Engineer: The target is acylphosphatase from Lactobacillus.

Target sequence: METREIHVYGLVQGVGFRWCTQILAKKYFLKGWVKNESDGSVNILIQGKDYVLNKFIQELPAAQSPAARIDKIEQKQLTNVAPLTRFTVKY

Starting minibinder: EEPIPDMIAKEVKRKNTTLTIVADLGLDGTYSLFGHEKDENGNKFYFLGKAKSLKEAERLMELAKKLFLAGKKDLKEELKKQ

Modelled complex:
Amino acid sequence: METREIHVYGLVQGVGFRWCTQILAKKYFLKGWVKNESDGSVNILIQGKDYVLNKFIQELPAAQSPAARIDKIEQKQLTNVAPLTRFTVKY
Amino acid sequence: EEPIPDMIAKEVKRKNTTLTIVADLGLDGTYSLFGHEKDENGNKFYFLGKAKSLKEAERLMELAKKLFLAGKKDLKEELKKQ
């Protein structure tokens, strides 16, 4: 069980990004959440097996609407994060 | 007083197609509305319009549901007529 925090920068708010991200996470049965940040970025937390997390991140740009544009993705491995039971949109 | 949700979704089904209408809050404080159609051939994602408030977004989402159920093909153009 691995946990990653992913920060996505670009045209990613107000373009359906969080909705598409939630669909992709459910496709891979990943748990976590997705949240808009005040600086215009989107923050994602996902939990699962490392190779599944890699596939999620690899597919993330292609899973979005044409209105979205990803300029940069930053990721960070987290420790001591309690297991989550679902994937949600966080406010 | 509850927090105002910054993304909401409403689902409606027609034969082999599921339409989800999504209102997604942007940096300018307005909701952008999108249609997400899902069928056996894949997904389509398209812009429907903007709303200045959650209340307006919910009104437009309900109208889009009704138009979709009525068989309208261009929901964006139909919503402009309102």

Analyst: All structures and effects here come from comparing computed predictions, not from measurements.

Engineer: What does Asp6 to Glu do in the binder's opening loop?

Analyst: It is predicted to stabilize the complex and becomes the baseline. Both acids form a salt bridge with target Arg18 and rest against Tyr91. The longer Glu loses a backbone hydrogen bond to Arg18, and some contacts elsewhere disappear, so the contacts don't explain the gain.

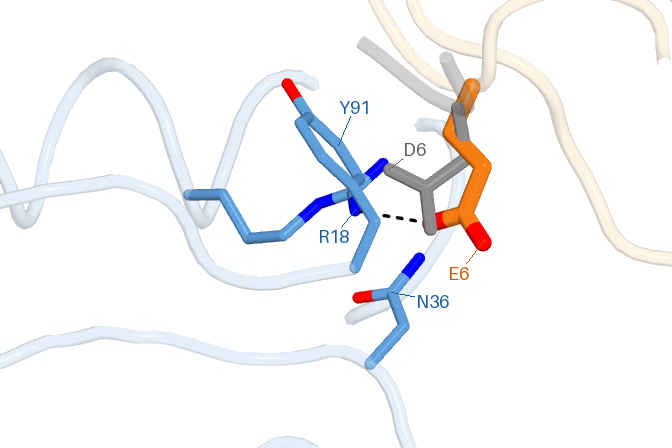
Asp6 to Glu, with the old side chain gray, the new one orange, and target Arg18, Asn36 and Tyr91 blue. The close-ups each come from a single predicted structure, whose polar contacts are dashed; the description keeps to bonds found in a majority of the models.

Engineer: What about Glu6 to Asp, with Gly29 to Asp in strand 3 and Asn43 to Glu and Phe45 to Met in strand 4?

Analyst: Predicted affinity decreases. Position 6 keeps its salt bridge but leaves target Tyr91, while Met45 holds target Trp19 and Cys20 but loses Ser65. Glu43 only grazes target Ile23, and Asp29 has no lasting contact. Lost packing may contribute, though no substitution is isolated.

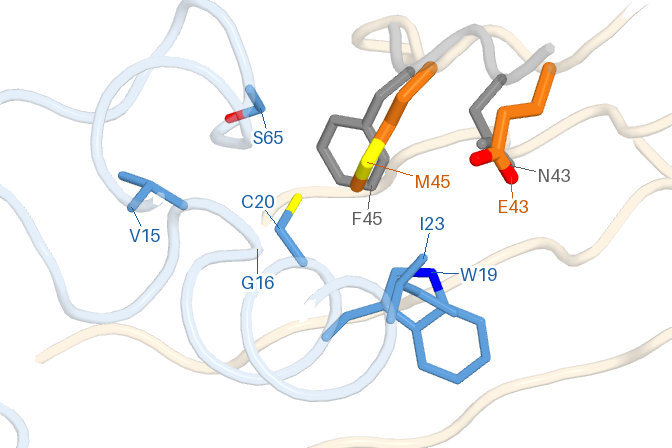
Phe45 to Met and Asn43 to Glu, near target Trp19, Cys20, Ile23 and Ser65.

Engineer: Suppose the strands take Ala9 to Ser, Thr20 to Ser and Phe45 to His, and a loop takes Leu27 to Val.

Analyst: That is expected to hurt badly. Both serines still meet target Trp19, and Val27 stays peripheral, but His45 retains only target Cys20, giving up Trp19 and Ser65. Binder His36 also loses its hydrogen bond to Trp19. Together, these changes probably leave too little nonpolar surface around that large ring.

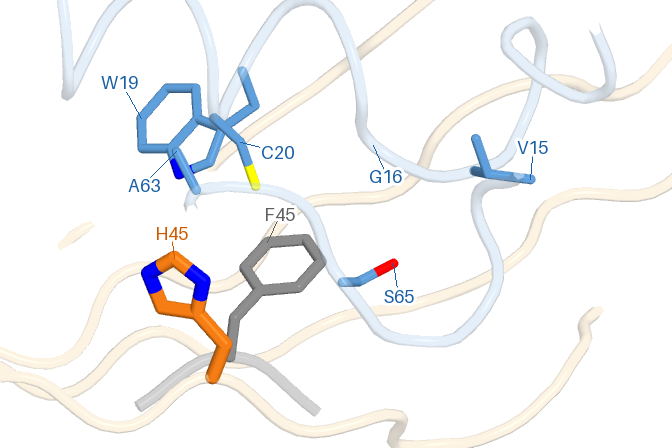
Phe45 to His, beside target Trp19, Cys20 and Ser65.

Engineer: How do the loop substitutions Glu2 to Pro and Glu40 to Lys fare?

Analyst: Predicted affinity increases, and both are carried forward. Neither position has a steady target contact before or after. Proline might stiffen its loop, or the reduced negative charge might matter, but the interface offers no direct explanation.

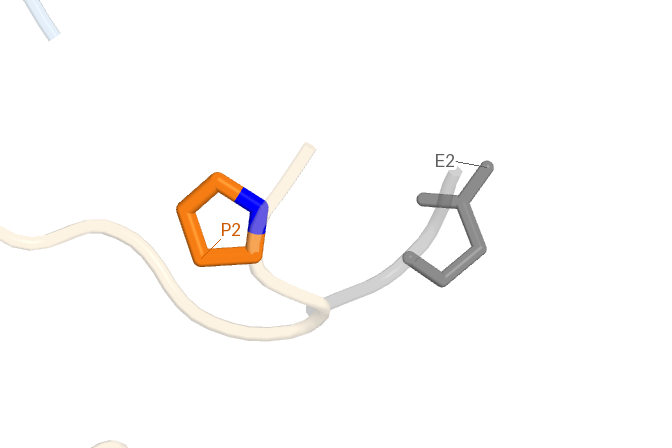
Glu2 to Pro, with the old binder laid onto the new pose and no target residue close enough to draw.

Engineer: And Glu58 to Leu, in the binder's first helix?

Analyst: Predicted affinity is essentially unchanged, so Glu58 stays. Neither side chain engages the target, which may be why trading a charge for a hydrophobic group matters so little.

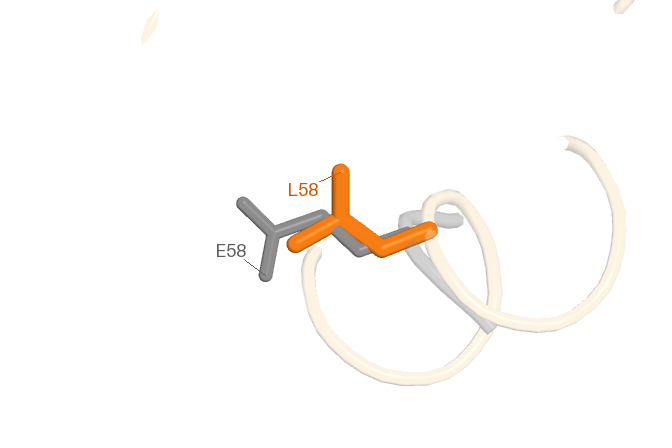
Glu58 to Leu, with no target residue close enough to draw.

Engineer: What happens with His36 to Tyr in strand 3 and Asn43 to Pro in strand 4?

Analyst: The pair is predicted to destabilize the complex. His36 lies against target Trp19 and Ile23 and hydrogen-bonds to Trp19, whereas Tyr merely brushes them. Pro43 loses a faint contact with Ile23 and, lacking a backbone NH, could also disturb its strand.

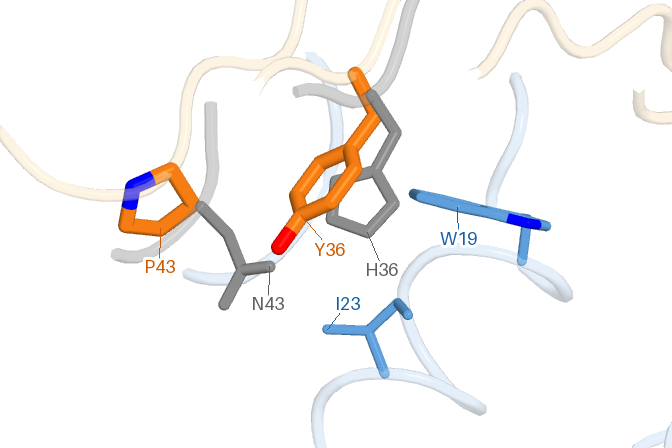
His36 to Tyr and Asn43 to Pro, with target Trp19 and Ile23.

Engineer: What if His36 to Tyr comes with Phe47 to Tyr, in strand 4?

Analyst: This is also expected to hurt. Tyr36 reaches target Ile23 but loses both the packing and the hydrogen bond with Trp19. That is a plausible cost, although position 47, which contacts the target in neither form, could act through the binder's fold.

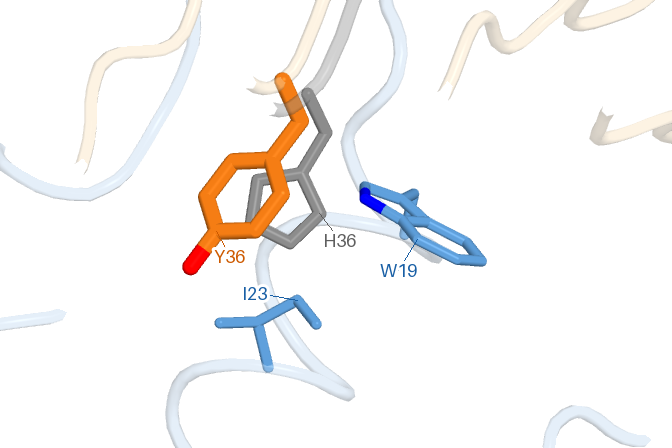
His36 to Tyr, beside target Trp19 and Ile23.

Engineer: How about Val22 to Tyr in strand 2 with Phe34 to Ile in strand 3?

Analyst: Predicted affinity falls sharply, and the variant has no reliable pose. In the baseline, Val22 sits against target Trp19, while Phe34 covers target Val15, Gly16 and Ser65. Tyr may crowd the tryptophan, and Ile may fail to replace the broad aromatic face.

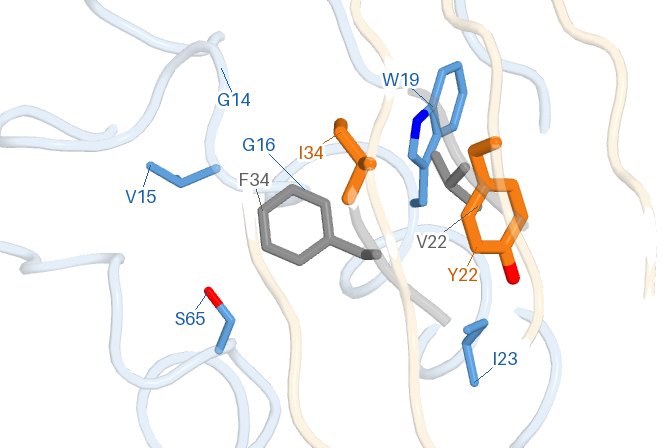
Val22 to Tyr and Phe34 to Ile, near target Val15, Gly16, Trp19 and Ser65.

Engineer: What does Glu6 to Asp do alone on this baseline?

Analyst: It is predicted to destabilize the complex strongly. Asp keeps the contacts with target Arg18 and Tyr91 and even adds a backbone hydrogen bond to Arg18, so the contacts don't account for the drop. Both direct comparisons favor Glu, perhaps because its extra methylene allows a more relaxed salt bridge.

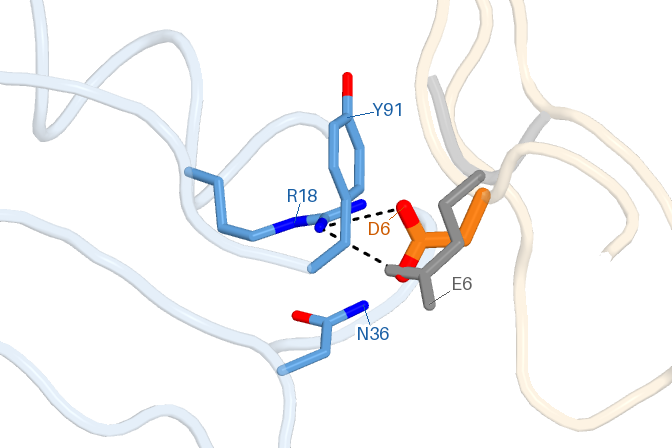
Glu6 to Asp, with target Arg18, Asn36 and Tyr91.

Engineer: And Glu6 to Leu together with Asp24 to Ser, in strand 2?

Analyst: Predicted affinity decreases greatly, and the binder cannot be placed with confidence. Both acids normally pair with target Arg18, and Asp24 also hydrogen-bonds to the backbone of target Val15 and Gly16. Removing both charges probably dismantles a polar anchor.

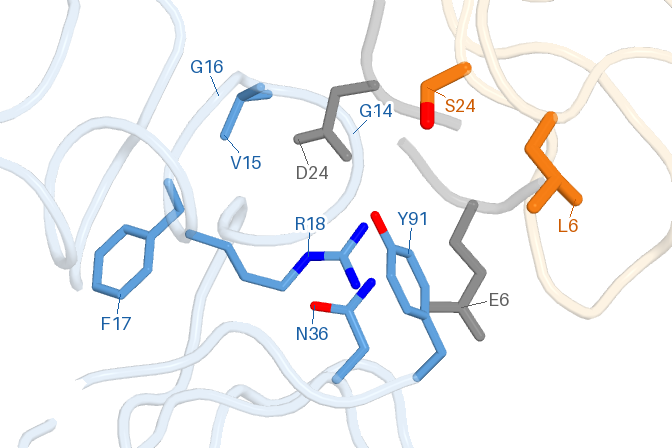
Glu6 to Leu and Asp24 to Ser, near target Val15, Gly16, Arg18 and Tyr91.

Engineer: What about just Asp24 to His?

Analyst: That is expected to hurt severely, with no dependable pose. Asp's small carboxylate fits against target Gly14 and Gly16, where it can accept backbone hydrogen bonds while pairing with Arg18. A bulkier, mostly neutral ring is unlikely to do both jobs.

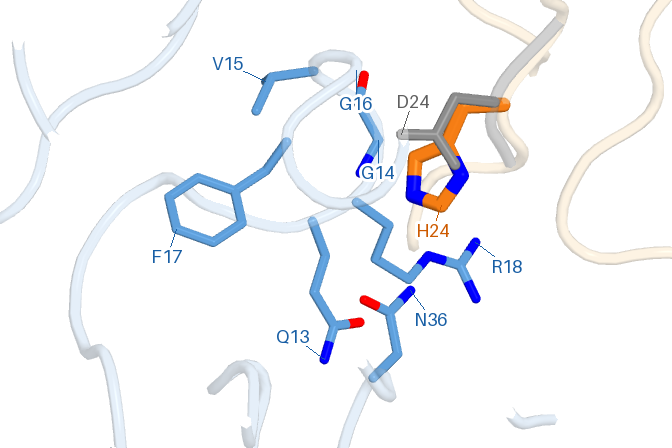
Asp24 to His, laid onto the earlier design's pose, with target Gly14, Val15, Gly16 and Arg18.

Engineer: Take Leu25 to Tyr and His36 to Phe in the strands, plus Leu60 to Ile and Lys80 to Arg in the helices.

Analyst: The combination is predicted to destabilize the complex markedly. Phe36 cannot make His36's hydrogen bond and loses contact with target Trp19 and Ile23, while binder Phe34 leaves target Ser65. Tyr25 only skims the target, and the helix positions stay clear of it. New contacts, including binder Met7 with target Arg18 and binder Phe45 with target Pro66, apparently don't compensate.

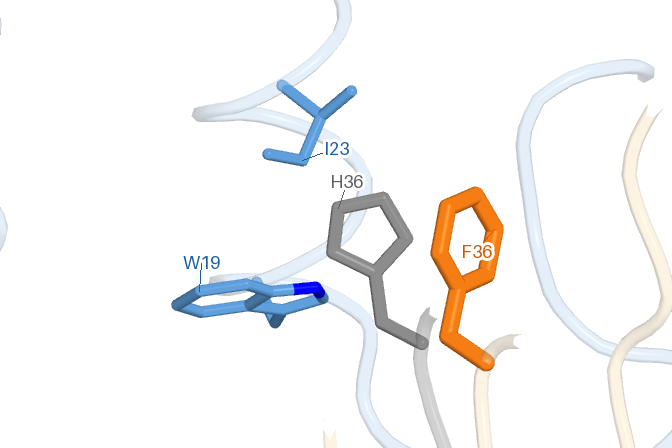
His36 to Phe, beside target Trp19 and Ile23.

Engineer: What comes of Phe34 to Ser and His36 to Val, side by side on strand 3?

Analyst: Predicted affinity drops steeply, and no trustworthy pose emerges. The original rings cover target Val15, Gly16, Ser65, Trp19 and Ile23 between them. Two much smaller side chains probably leave that surface poorly covered.

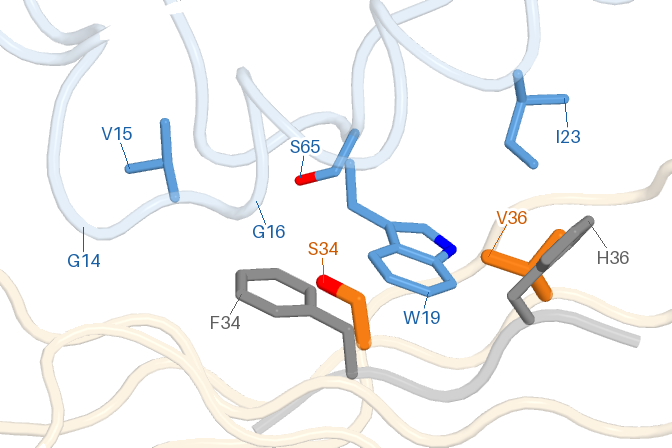
Phe34 to Ser and His36 to Val, near target Val15, Gly16, Trp19, Ile23 and Ser65.

Engineer: How does the sheet respond to Val22 to Leu, His36 to Tyr, Lys38 to Glu and Phe45 to Met?

Analyst: This set is expected to help, and all four enter the baseline. Leu22 keeps the contact with target Trp19, Met45 keeps target Cys20 and Ser65, and position 38 has no steady contact either way. Yet Tyr36 loses the hydrogen bond to Trp19, binder positions 9 and 45 leave that ring, and Phe34 leaves target Gly16.

The gain isn't evident from those contacts. The larger Leu may fit Trp19 better, but it can't be credited alone. Tyr36 and Met45 both appear in earlier unfavorable variants, so their value may depend on their neighbors.

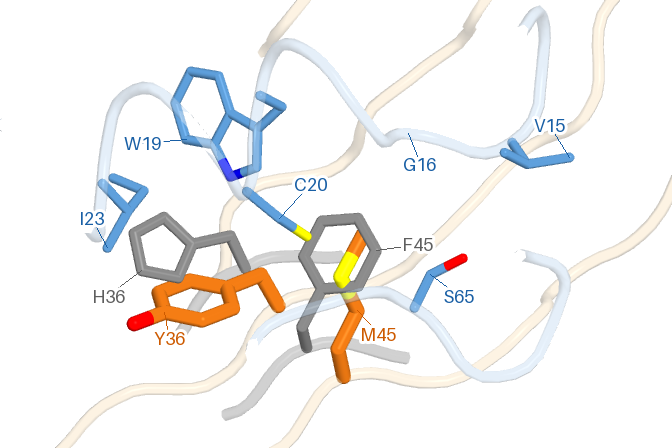
Phe45 to Met and His36 to Tyr, with target Trp19, Cys20, Ile23 and Ser65.

Engineer: What about Met7 to Tyr in strand 1, with Phe34 to Ala?

Analyst: A large loss of affinity is predicted, and the pose becomes uncertain. Baseline Met7 leans on target Val89, and Phe34 now covers target Val15, Ser65 and Ala67. Ala would probably leave a gap, while the rigid Tyr may fit less readily than flexible Met.

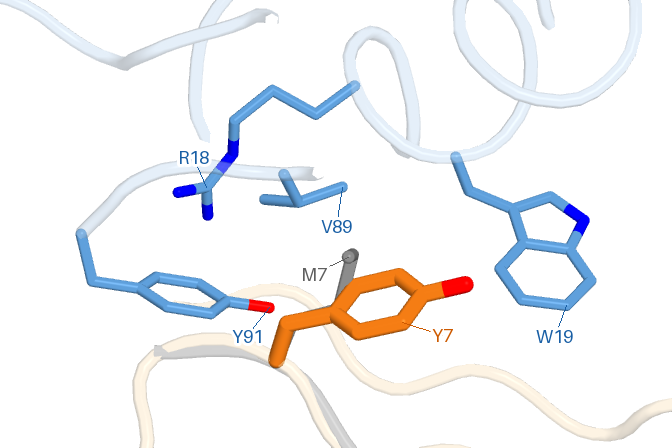
Met7 to Tyr, laid onto the earlier design's pose, with target Arg18, Trp19, Val89 and Tyr91.

Engineer: And Leu22 to Met with Asp24 to Phe?

Analyst: They are predicted to destabilize the complex substantially. Met22 still meets target Trp19, and Phe24 lies against target Gly14, Gly16 and Trp19, but Asp's salt bridge and hydrogen bonds vanish. Binder Ser32 loses its hydrogen bond to Gly14's backbone, and binder Met7 and Thr20 lose their packing. Hydrophobic contact seems a poor replacement for this polar network.

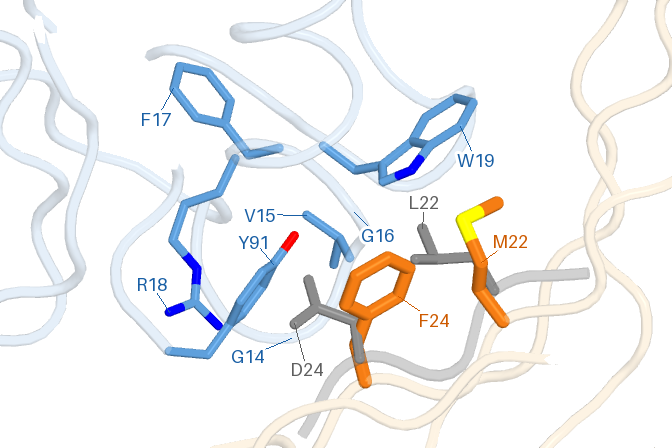
Asp24 to Phe and Leu22 to Met, near target Gly14, Gly16, Arg18 and Trp19.

Engineer: What do Leu22 to Thr and Met45 to Tyr do?

Analyst: They are expected to hurt greatly, leaving no convincing pose. Thr offers target Trp19 less nonpolar surface than Leu, and Tyr may be too bulky where Met meets target Cys20 and Ser65. Either or both could be responsible.

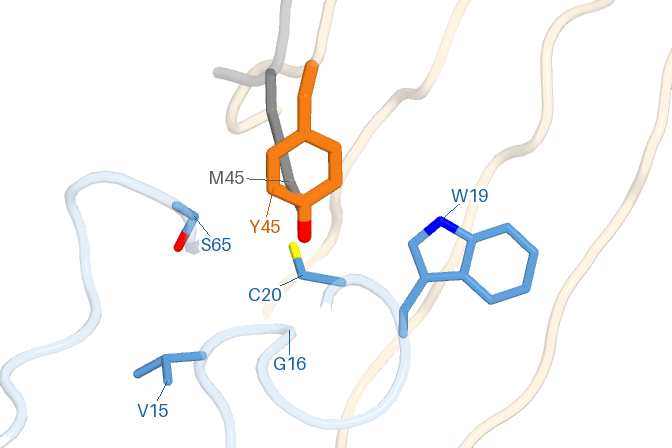
Met45 to Tyr, beside target Trp19, Cys20 and Ser65.

Engineer: Consider Leu22 to Ile, Tyr36 to His and Glu37 to Ile in the sheet, with Lys76 to Ala in the second helix.

Analyst: Predicted affinity decreases, so the baseline stands. Ile22 still touches target Trp19, and His36 settles against target Ile23 without recovering its hydrogen bond. Positions 37 and 76 make no steady contact. Binder Ala9 and Phe34 regain packing on target Trp19 and Gly16 respectively, so the contacts leave the decline unexplained.

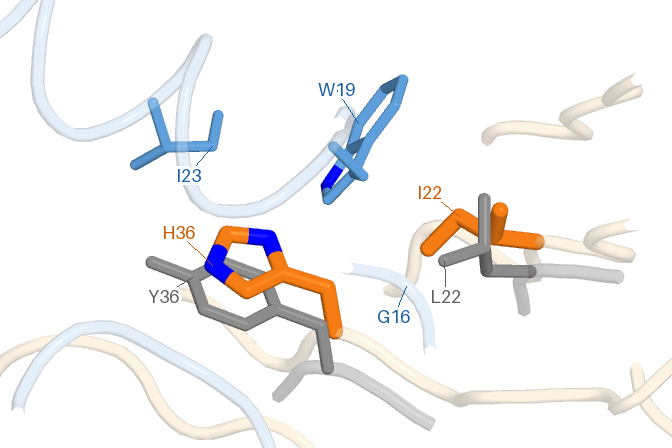
Tyr36 to His and Leu22 to Ile, with target Gly16, Trp19 and Ile23.

Engineer: Which design is best overall?

Analyst: The one carrying Glu2 to Pro, Asp6 to Glu, Val22 to Leu, His36 to Tyr, Lys38 to Glu, Glu40 to Lys and Phe45 to Met. Its predicted affinity is far above the starting design's, and its interface is modelled with confidence.

Final sequence: EPPIPEMIAKEVKRKNTTLTILADLGLDGTYSLFGYEEDKNGNKMYFLGKAKSLKEAERLMELAKKLFLAGKKDLKEELKKQ

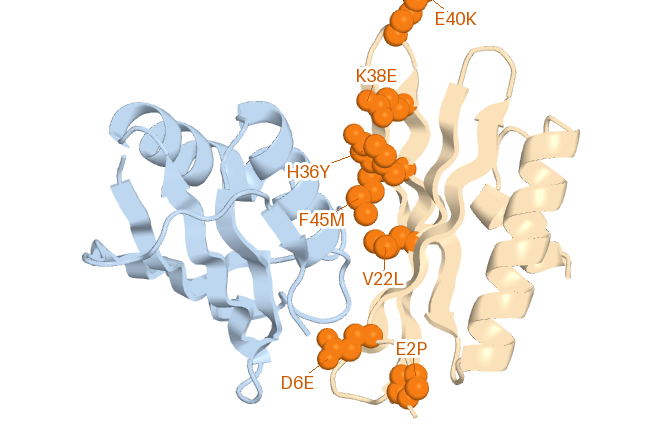
The final complex, with the target pale blue, the binder pale orange and side chains that differ from the start as orange spheres.

Engineer: What does this target want from a binder?

Analyst: The predictions favor two acids around target Arg18. Binder Asp24 also engages the backbone of target Val15 and Gly16, with binder Ser32 bonding to neighboring Gly14. At binder position 6, beside target Tyr91, Glu is preferred to Asp. These acids have the clearest support, since single substitutions test each.

Around them, the predictions favor fitted, mostly nonpolar packing: binder Leu22 and Thr20 on target Trp19, Phe34 on target Val15, Ser65 and Ala67, Met45 on target Cys20 and Ser65, and Met7 on target Val89. That evidence comes from combined substitutions and is less certain for any one position. The hydrogen bond from binder position 36 to Trp19 is dispensable in at least one combination.

The predictions argue against replacing Asp24, shortening Glu6, and combinations that shrink Phe34 or put polar groups at binder positions 22 and 45. Extra contacts alone do not guarantee higher predicted affinity.